An antibody at this site had to cover small hydrophobic side chains on helices while also accommodating the aspartates, histidines and arginine among them. The target was a response regulatory domain-containing protein from Gammaproteobacteria, possibly a single domain of it.

Target sequence: MNDNTNIIIVDDDPAHIALVKRNLSKCGLAKNITTFNSGQQVLDFVYNKGEFAEQSPPQQILILLDINMPGINGIEVLKTLKNQVASQHIPVIMLTTSDDPAEIDTCFQLGCNAYLVKPVEHQQFAEKIQELGHFLTATQIPRFVS

Starting antibody Fv: VH: QVQLQESGPGLVAPSQSLSITCTVSGFSLTSSAVNWVRQPPGKGLEWLGMIEPKGDTHYNSALKSRLSISKDNSKSQVFLKMNSLHTDDTARYYCARLSLKILSYWGQGTTVTVSS VL: DIVLTQSPASLSASVGETVTITCRASGNIDFYLAWYQQKQGKSPQLLVYYEDNLADGVPSRFSGSGSGTQYSLKINSLQPDDFGSYYCQHAENSIVTFGGGTKLEIK

This is the structural model for those sequences.
Amino acid sequence: MNDNTNIIIVDDDPAHIALVKRNLSKCGLAKNITTFNSGQQVLDFVYNKGEFAEQSPPQQILILLDINMPGINGIEVLKTLKNQVASQHIPVIMLTTSDDPAEIDTCFQLGCNAYLVKPVEHQQFAEKIQELGHFLTATQIPRFVS
Amino acid sequence: QVQLQESGPGLVAPSQSLSITCTVSGFSLTSSAVNWVRQPPGKGLEWLGMIEPKGDTHYNSALKSRLSISKDNSKSQVFLKMNSLHTDDTARYYCARLSLKILSYWGQGTTVTVSS
Amino acid sequence: DIVLTQSPASLSASVGETVTITCRASGNIDFYLAWYQQKQGKSPQLLVYYEDNLADGVPSRFSGSGSGTQYSLKINSLQPDDFGSYYCQHAENSIVTFGGGTKLEIK
């Protein structure tokens, strides 16, 4: 992953956001992390609406997306992103506490790129996120193609 | 929205038992621990205990013999029971969600008065 | 079990002043220290967590700091809405511990 890639963390739980950010920063990914606490915020960001009117999204983004959020949940966000030509290329990694096989299958059918289950225990959580961070530093992601 | 709401009896006589229900929404009881905290009038916060996602319970050692915490995951409810009430148990009782060591969301609390 | 010793127990200050509240842990708690604000008659609310992260909607005049066993909450330029009680908290080994609290009053 290059320095121009923006990692977007979407989760309504402030503890999860802070530990994901902290552990990705340990992998050298700190420069380009943006966080949102709702599904509506990330959709507004991607589509230049609401508080993000007059902003262009970065050309390379990767979304780490929680499912269980009040309002627009992560499955609804994933579905919206993958049904639009302008956003369907954006890689989406589900990062969520749900391990339900039916939800996993649904997310892959909707087009998520990976599905990771967040452990509830804080040391295992940190280890899982560091594994993700190492994987991300070794990978290439798509650019926006206008 | 993540919400927690306590429902309790208000007034209880000494030596009786207290039962309080915490109803939660916006998160699953299988992913986060729920804690009980009380605050006597004019005093600080006192942790009572918690129930973990898998159902294990932990209690304040000073109160352990009188406390029982249980839950019903399908109803999104956590239950606090305290036996052998004293007037010193008069307090506001809160439930709160613990996630990764942080009590990020609290109920409004319910006041319980223990009096003859 | 970890014991949190919070000081001062009470503090009088004027609007516009800067105050600092401390929380000392009986053992190393790394960065797993949270601060809660409780206004009169309200439930506690998360203010600062993991030592120095501000909760959503908390003004930047609040700041947390510390490491190991010694932690502080600093409030710059006190506003009328800042008066109330403040608690530090740690969780370890399925035990939650609160500091004794600091009551911040208008002078």

Binding was never measured, and all structures and outcomes here came from computational prediction. Residues were numbered sequentially along each chain, not by an antibody scheme.

In the starting design, CDR-H3 placed heavy-chain L100 among target A15, H16, L19, H122 and F125. Heavy-chain R97 formed a salt bridge with target D13, and heavy-chain S99 hydrogen-bonded to target D13 and H16. The aromatic light-chain residues F31, Y32, Y49 and Y50 lay against the target's helices.

Heavy-chain S32Y, in CDR-H1, gave a better predicted binder than the starting design. The serine had made no stable contact, whereas the tyrosine hydrogen-bonded to target D13, probably because its longer side chain brought a hydroxyl within reach of the carboxylate. Heavy-chain S31 switched from packing against target T97 to hydrogen bonding with it, and heavy-chain S104 lost its contact with target P14. The mutation was kept.

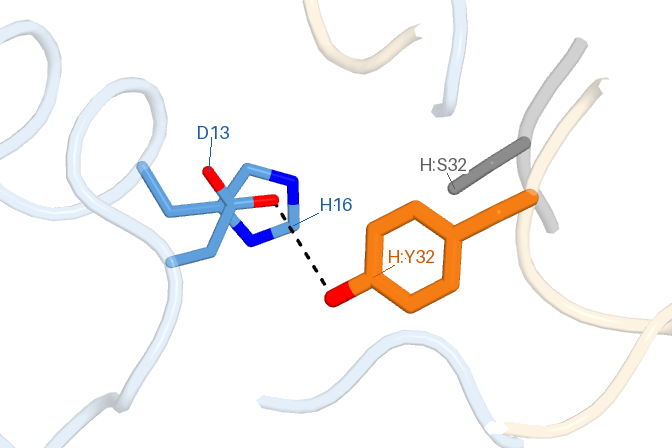
Heavy-chain S32Y is shown with target D13 and H16, with the old side chain in gray, the new one in orange and target residues in blue. These views use one predicted model apiece and draw its polar contacts as dashes; the description keeps to bonds found in a majority of the models.

Light-chain F31I, in CDR-L1, scored below the best design so far. The phenylalanine had rested against target L19 and R22, but the isoleucine reached only R22. The smaller, branched side chain apparently could not span the same stretch of helix, and the phenylalanine stayed.

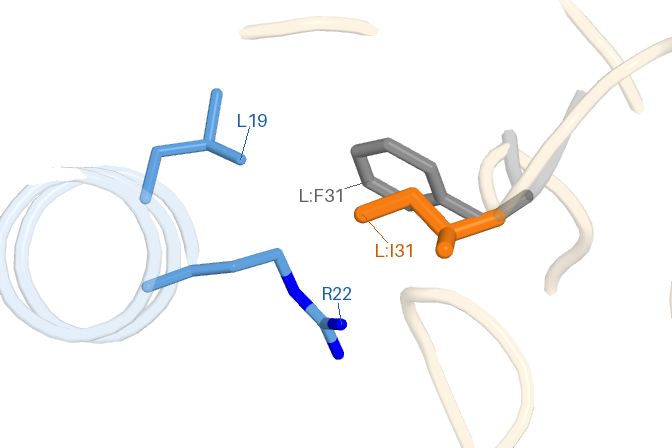
Light-chain F31I is shown beside target L19 and R22.

The variant with light-chain N53L, in CDR-L2, was a far poorer predicted binder and was dropped. The asparagine had only grazed target A18, yet with leucine the antibody could not be placed on the target with any confidence. So faint a contact did not explain so large an effect.

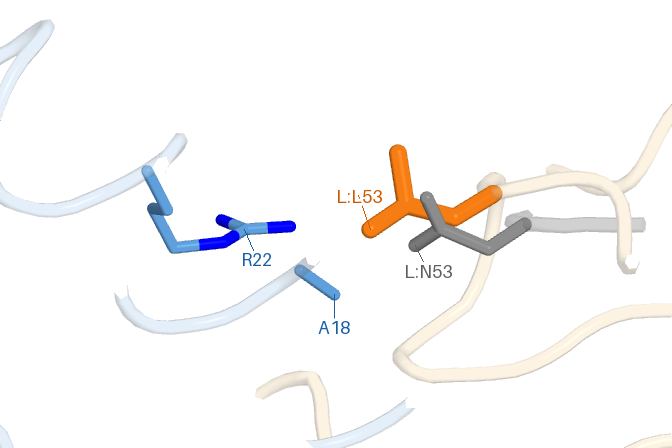
Light-chain N53L appears with target A18 and R22.

With light-chain A91E, in CDR-L3, the antibody scored above the best design so far. Neither alanine nor glutamate touched the target consistently. Elsewhere, light-chain E51 gained a salt bridge with target R22, and heavy-chain S31 lost its hydrogen bond to target T97. The benefit may therefore have been indirect. The mutation was carried forward alongside heavy-chain S32Y.

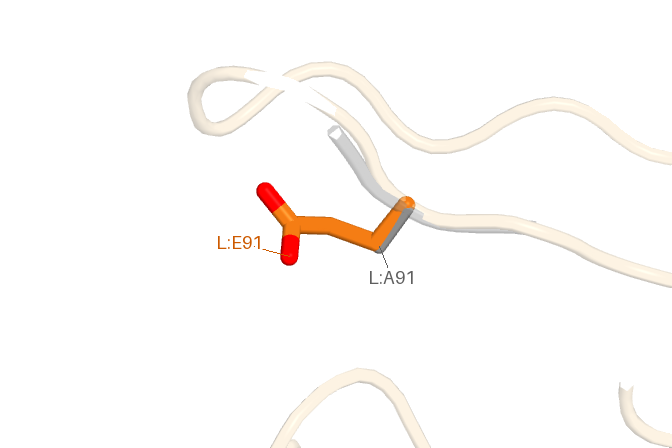
Light-chain A91E is shown with no target residue close enough to draw.

Heavy-chain E52Y, in CDR-H2, made a poorer predicted binder and was not kept. The position had no lasting contact with the target before or after. However, the hydrogen bonds from heavy-chain Y105 to the target D12 backbone and from light-chain Y49 to the target P14 backbone disappeared, as did the salt bridge between light-chain E51 and target R22. How the mutation led to these losses was unclear.

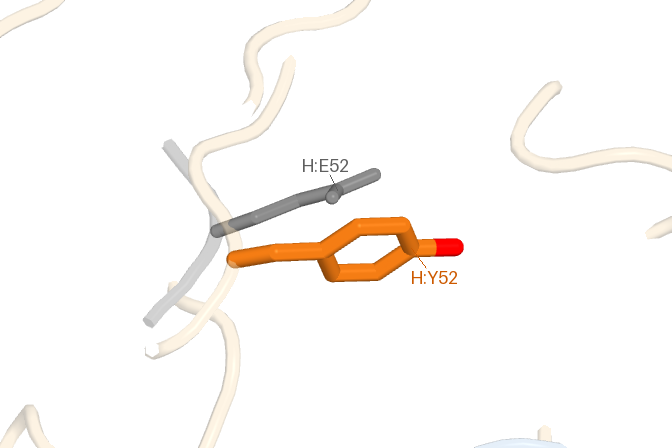
Heavy-chain E52Y appears without any target residue in drawing range.

Heavy-chain S104F, in CDR-H3, scored below the best design so far. In that design the serine lay against target P14 again, and the phenylalanine extended the contact to A15. But heavy-chain Y105 and light-chain Y49 lost their hydrogen bonds to the target backbone, and light-chain E51 parted from target R22. These losses may have outweighed the added nonpolar contact, and the variant was set aside.

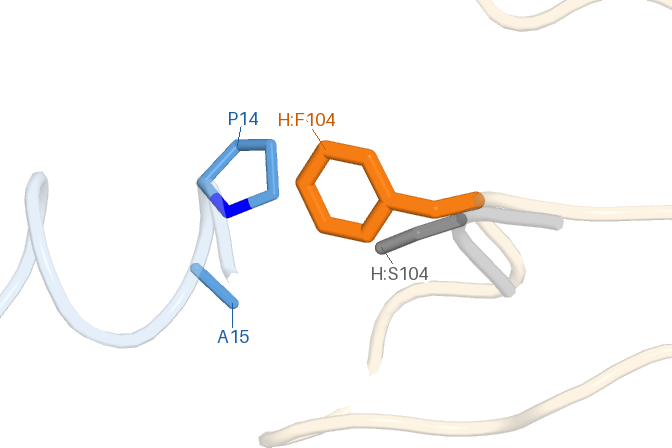
Heavy-chain S104F is drawn with target P14 and A15.

Light-chain S94G, in CDR-L3, scored about level with the best design so far and was not adopted. Neither residue engaged the target in a stable way, which was consistent with the serine side chain contributing little.

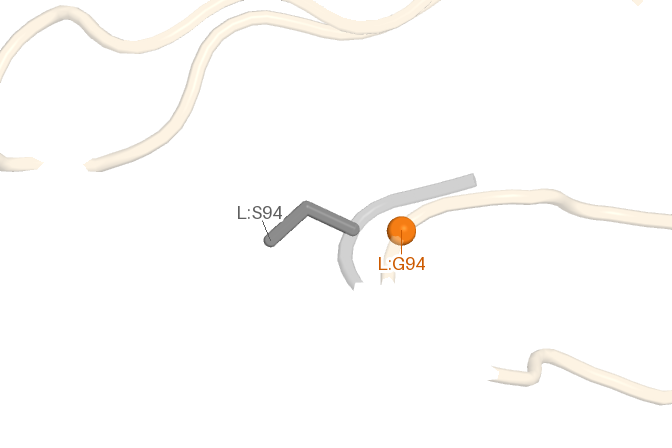
Light-chain S94G is drawn alone, as no target residue lay near enough.

Heavy-chain K101H, in CDR-H3, produced a much poorer predicted binder. The histidine packed against target H122 as the lysine had, but the antibody shifted on the target. Heavy-chain S99 lost its hydrogen bond to target H16, and heavy-chain Y105 and light-chain Y49 lost theirs to the target backbone. A rigid ring may have fitted badly where a flexible chain could adapt. The mutation was discarded.

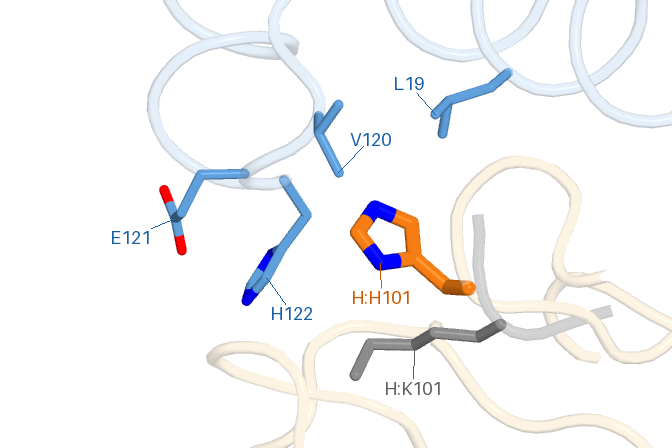
Heavy-chain K101H is shown among target L19, V120, E121 and H122.

The variant carrying heavy-chain R97N, at the base of CDR-H3, scored below the best design so far. The short, neutral asparagine made no stable contact in place of the arginine's salt bridge to target D13, and light-chain E51 also lost its pairing with target R22. A hydrogen bond from heavy-chain S31 to target T97 and packing of heavy-chain Y32 against target H16 evidently did not compensate. The arginine was retained.

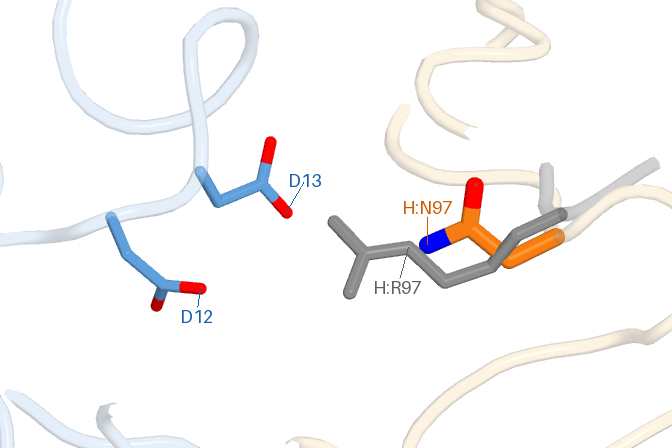
Heavy-chain R97N appears beside target D12 and D13.

Heavy-chain L100E, in CDR-H3, scored far below the best design so far and was rejected. The glutamate still lay against target A15, H16, L19 and F125, and it exchanged the leucine's packing against H122 for a hydrogen bond. Light-chain Y32 also gained a hydrogen bond to that histidine. The likely cost was stripping water from a carboxylate in a largely nonpolar pocket, on a surface that already carried acidic residues.

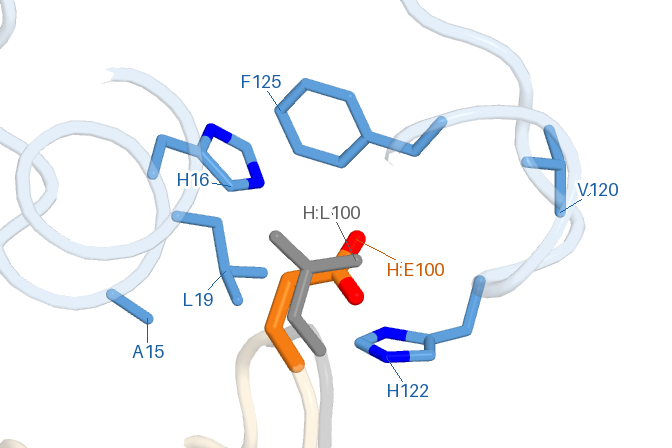
Heavy-chain L100E is shown with target A15, H16, L19, V120, H122 and F125.

Light-chain Y50F, in CDR-L2, yielded a far poorer predicted binder. The tyrosine had covered target A15, A18 and L19, whereas the phenylalanine no longer reached L19, and the salt bridge from light-chain E51 to target R22 was lost. Only a hydroxyl had been removed, and it had shown no hydrogen bond to the target. It may have helped position the ring, though the contacts did not fully account for the size of the drop. The tyrosine stayed.

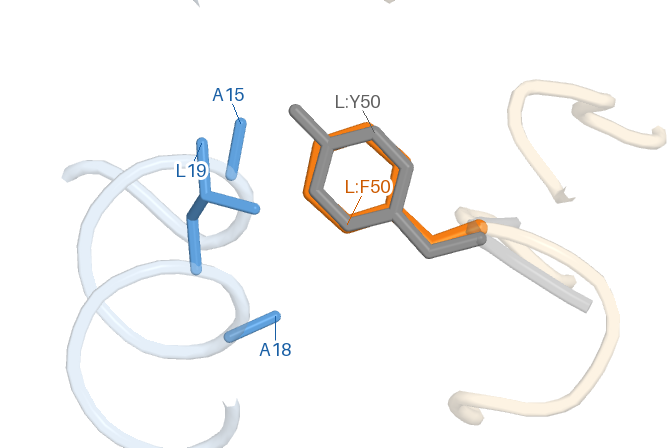
Light-chain Y50F is drawn next to target A15, A18 and L19.

A variant combining heavy-chain H58N in CDR-H2 with heavy-chain K101G and S104F in CDR-H3 scored above the best design so far, and all three mutations were carried forward. Position 58 had no stable target contact with either residue. The glycine only brushed target H122, where the lysine had packed, and the phenylalanine covered target A15 as well as P14.

Other contacts changed too. Heavy-chain P53 settled against target V120, heavy-chain K54 formed a salt bridge with target D99, and the backbone of light-chain E91 hydrogen-bonded to target H122. Heavy-chain I102 left target A15, while heavy-chain Y105 and light-chain Y49 lost their bonds to the target backbone. Since S104F alone had scored lower, its effect apparently depended on its companions or was outweighed by them. Glycine may have let the loop relax, but no single mutation could be credited.

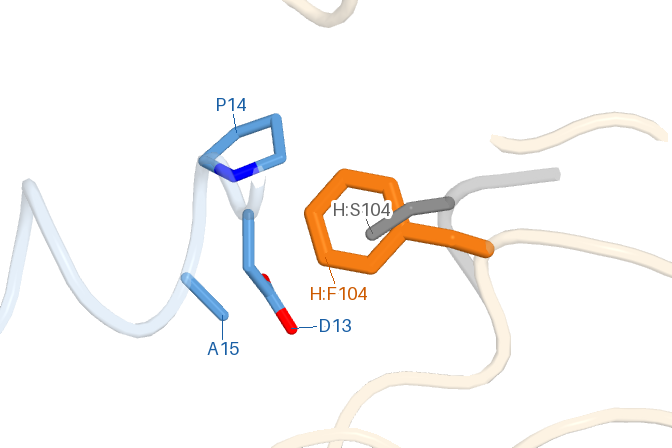
Heavy-chain S104F is shown with target D13, P14 and A15.

Together, light-chain Y32Q in CDR-L1 and light-chain E91H and E92Y in CDR-L3 gave a far poorer predicted binder, and none was kept. At position 32, glutamine retained the tyrosine's contact with target H122 but lost L19. At 91, the glutamate's hydrogen bonds to target H122 gave way to glancing contact with target E121, H122 and Q123. Position 92 remained marginal.

Light-chain Y50 gained contact with target H122, but light-chain F31 lost target L19, heavy-chain L100 lost target H122, and heavy-chain S99 no longer bonded to target H16. Disruption around L19 and H122 was a plausible cause, though it could not be assigned to one mutation.

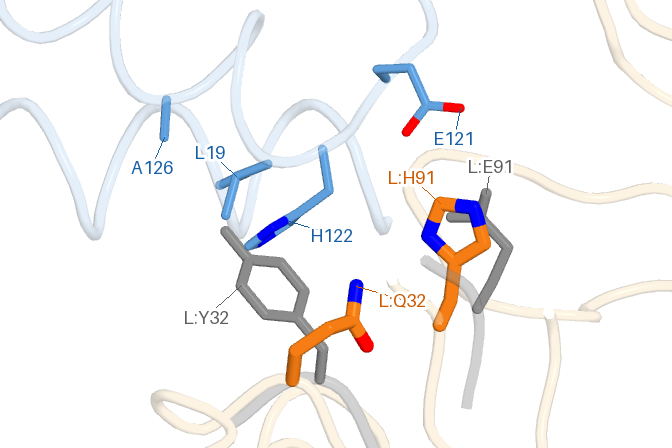
Light-chain E91H and Y32Q appear with target L19, E121, H122 and A126.

Light-chain S94G, tried again on the updated best design so far, left predicted binding essentially unchanged. The serine now skimmed target E121, and the glycine gave up that contact at no evident cost. The serine was left in place.

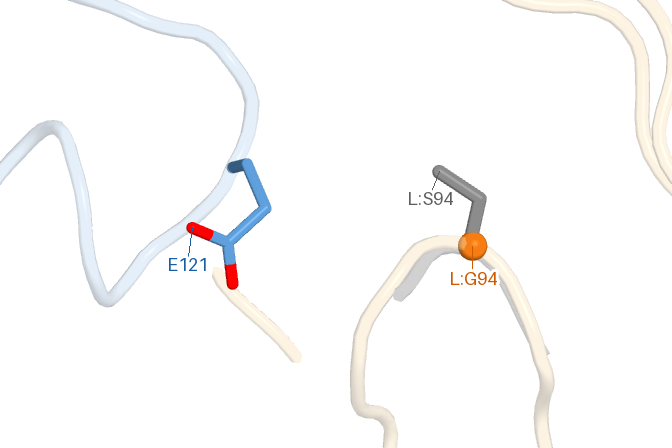
Light-chain S94G is shown near target E121.

Heavy-chain L100R scored about the same as the best design so far and did not replace it. The arginine preserved the leucine's packing against target A15, H16, L19 and F125, though not H122, and hydrogen-bonded to target H16 and the backbone of P119 and V120. Light-chain E51 paired with target R22, while contacts were lost between heavy-chain P53 and target V120, heavy-chain S99 and target H16, and light-chain Y49 and target P14. The arginine's aliphatic stem probably stood in for leucine while its tip reached backbone carbonyls, with gains and losses roughly cancelling.

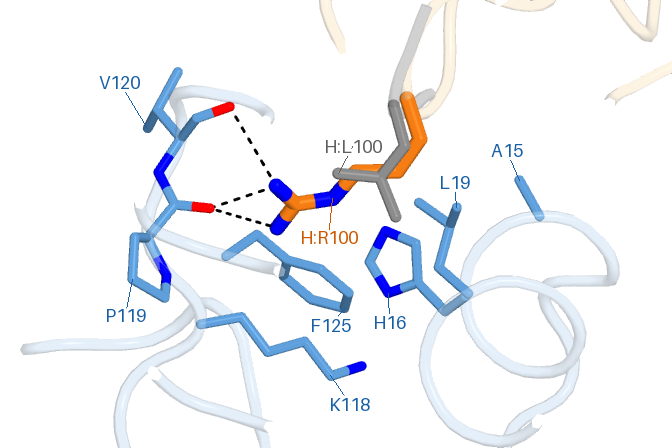
Heavy-chain L100R is drawn among target A15, H16, L19, K118, P119, V120 and F125.

With heavy-chain L100H, the antibody was a poorer predicted binder, so the leucine remained. The histidine lay against target L19, H122 and F125 and hydrogen-bonded to the V120 backbone, but lost A15 and H16. Heavy-chain S99 also lost its bond to target H16, and light-chain Y32 and Y49 came away from target L19 and P14, respectively, although heavy-chain Y32 gained packing against target D13. The flat, polar ring seemed to fill the pocket less completely than leucine or arginine.

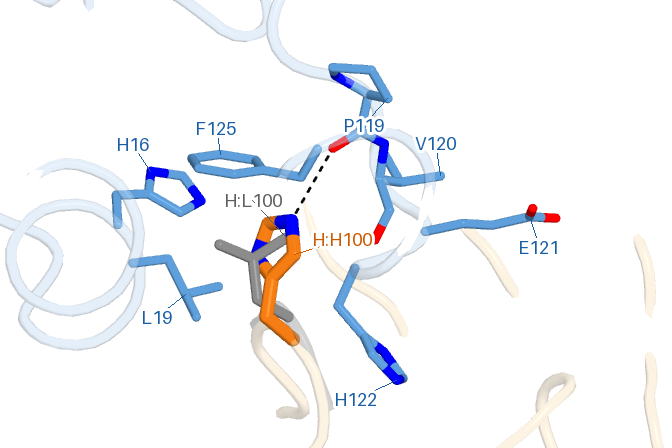
Heavy-chain L100H appears with target H16, L19, P119, V120, E121, H122 and F125.

The best design overall carried heavy-chain S32Y, H58N, K101G and S104F with light-chain A91E. It was a far better predicted binder than the starting design, and its interface was modelled with confidence.

Final sequence: VH: QVQLQESGPGLVAPSQSLSITCTVSGFSLTSYAVNWVRQPPGKGLEWLGMIEPKGDTNYNSALKSRLSISKDNSKSQVFLKMNSLHTDDTARYYCARLSLGILFYWGQGTTVTVSS VL: DIVLTQSPASLSASVGETVTITCRASGNIDFYLAWYQQKQGKSPQLLVYYEDNLADGVPSRFSGSGSGTQYSLKINSLQPDDFGSYYCQHEENSIVTFGGGTKLEIK

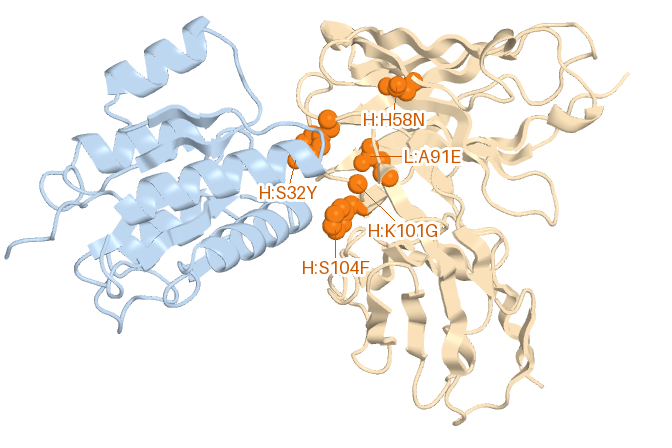
The whole final complex is shown with the target in pale blue, the binder in pale orange and the side chains that differ from the start as orange spheres.

The predictions favored an aliphatic side chain at heavy-chain 100, in the pocket formed by target A15, H16, L19, H122 and F125. Leucine suited it, and arginine did about as well. Target D13 was best served by a positive charge and hydrogen-bond donors, supplied by heavy-chain R97, Y32 and S99. Along the helix from target A15 to R22, the preferred partners were phenylalanine at light-chain 31 and tyrosine at light-chain 50, while light-chain Y32 and E91 held target H122 through ring packing and hydrogen bonding. Heavy-chain G101 and F104 were favored only as a set with heavy-chain N58.

The predictions argued against glutamate or histidine at heavy-chain 100, histidine at heavy-chain 101, and removing the charge of heavy-chain R97, the ring of light-chain F31 or the hydroxyl of light-chain Y50. They also favored leaving light-chain N53 and heavy-chain E52 as they were, since more hydrophobic replacements scored lower even at these positions with little or no direct contact.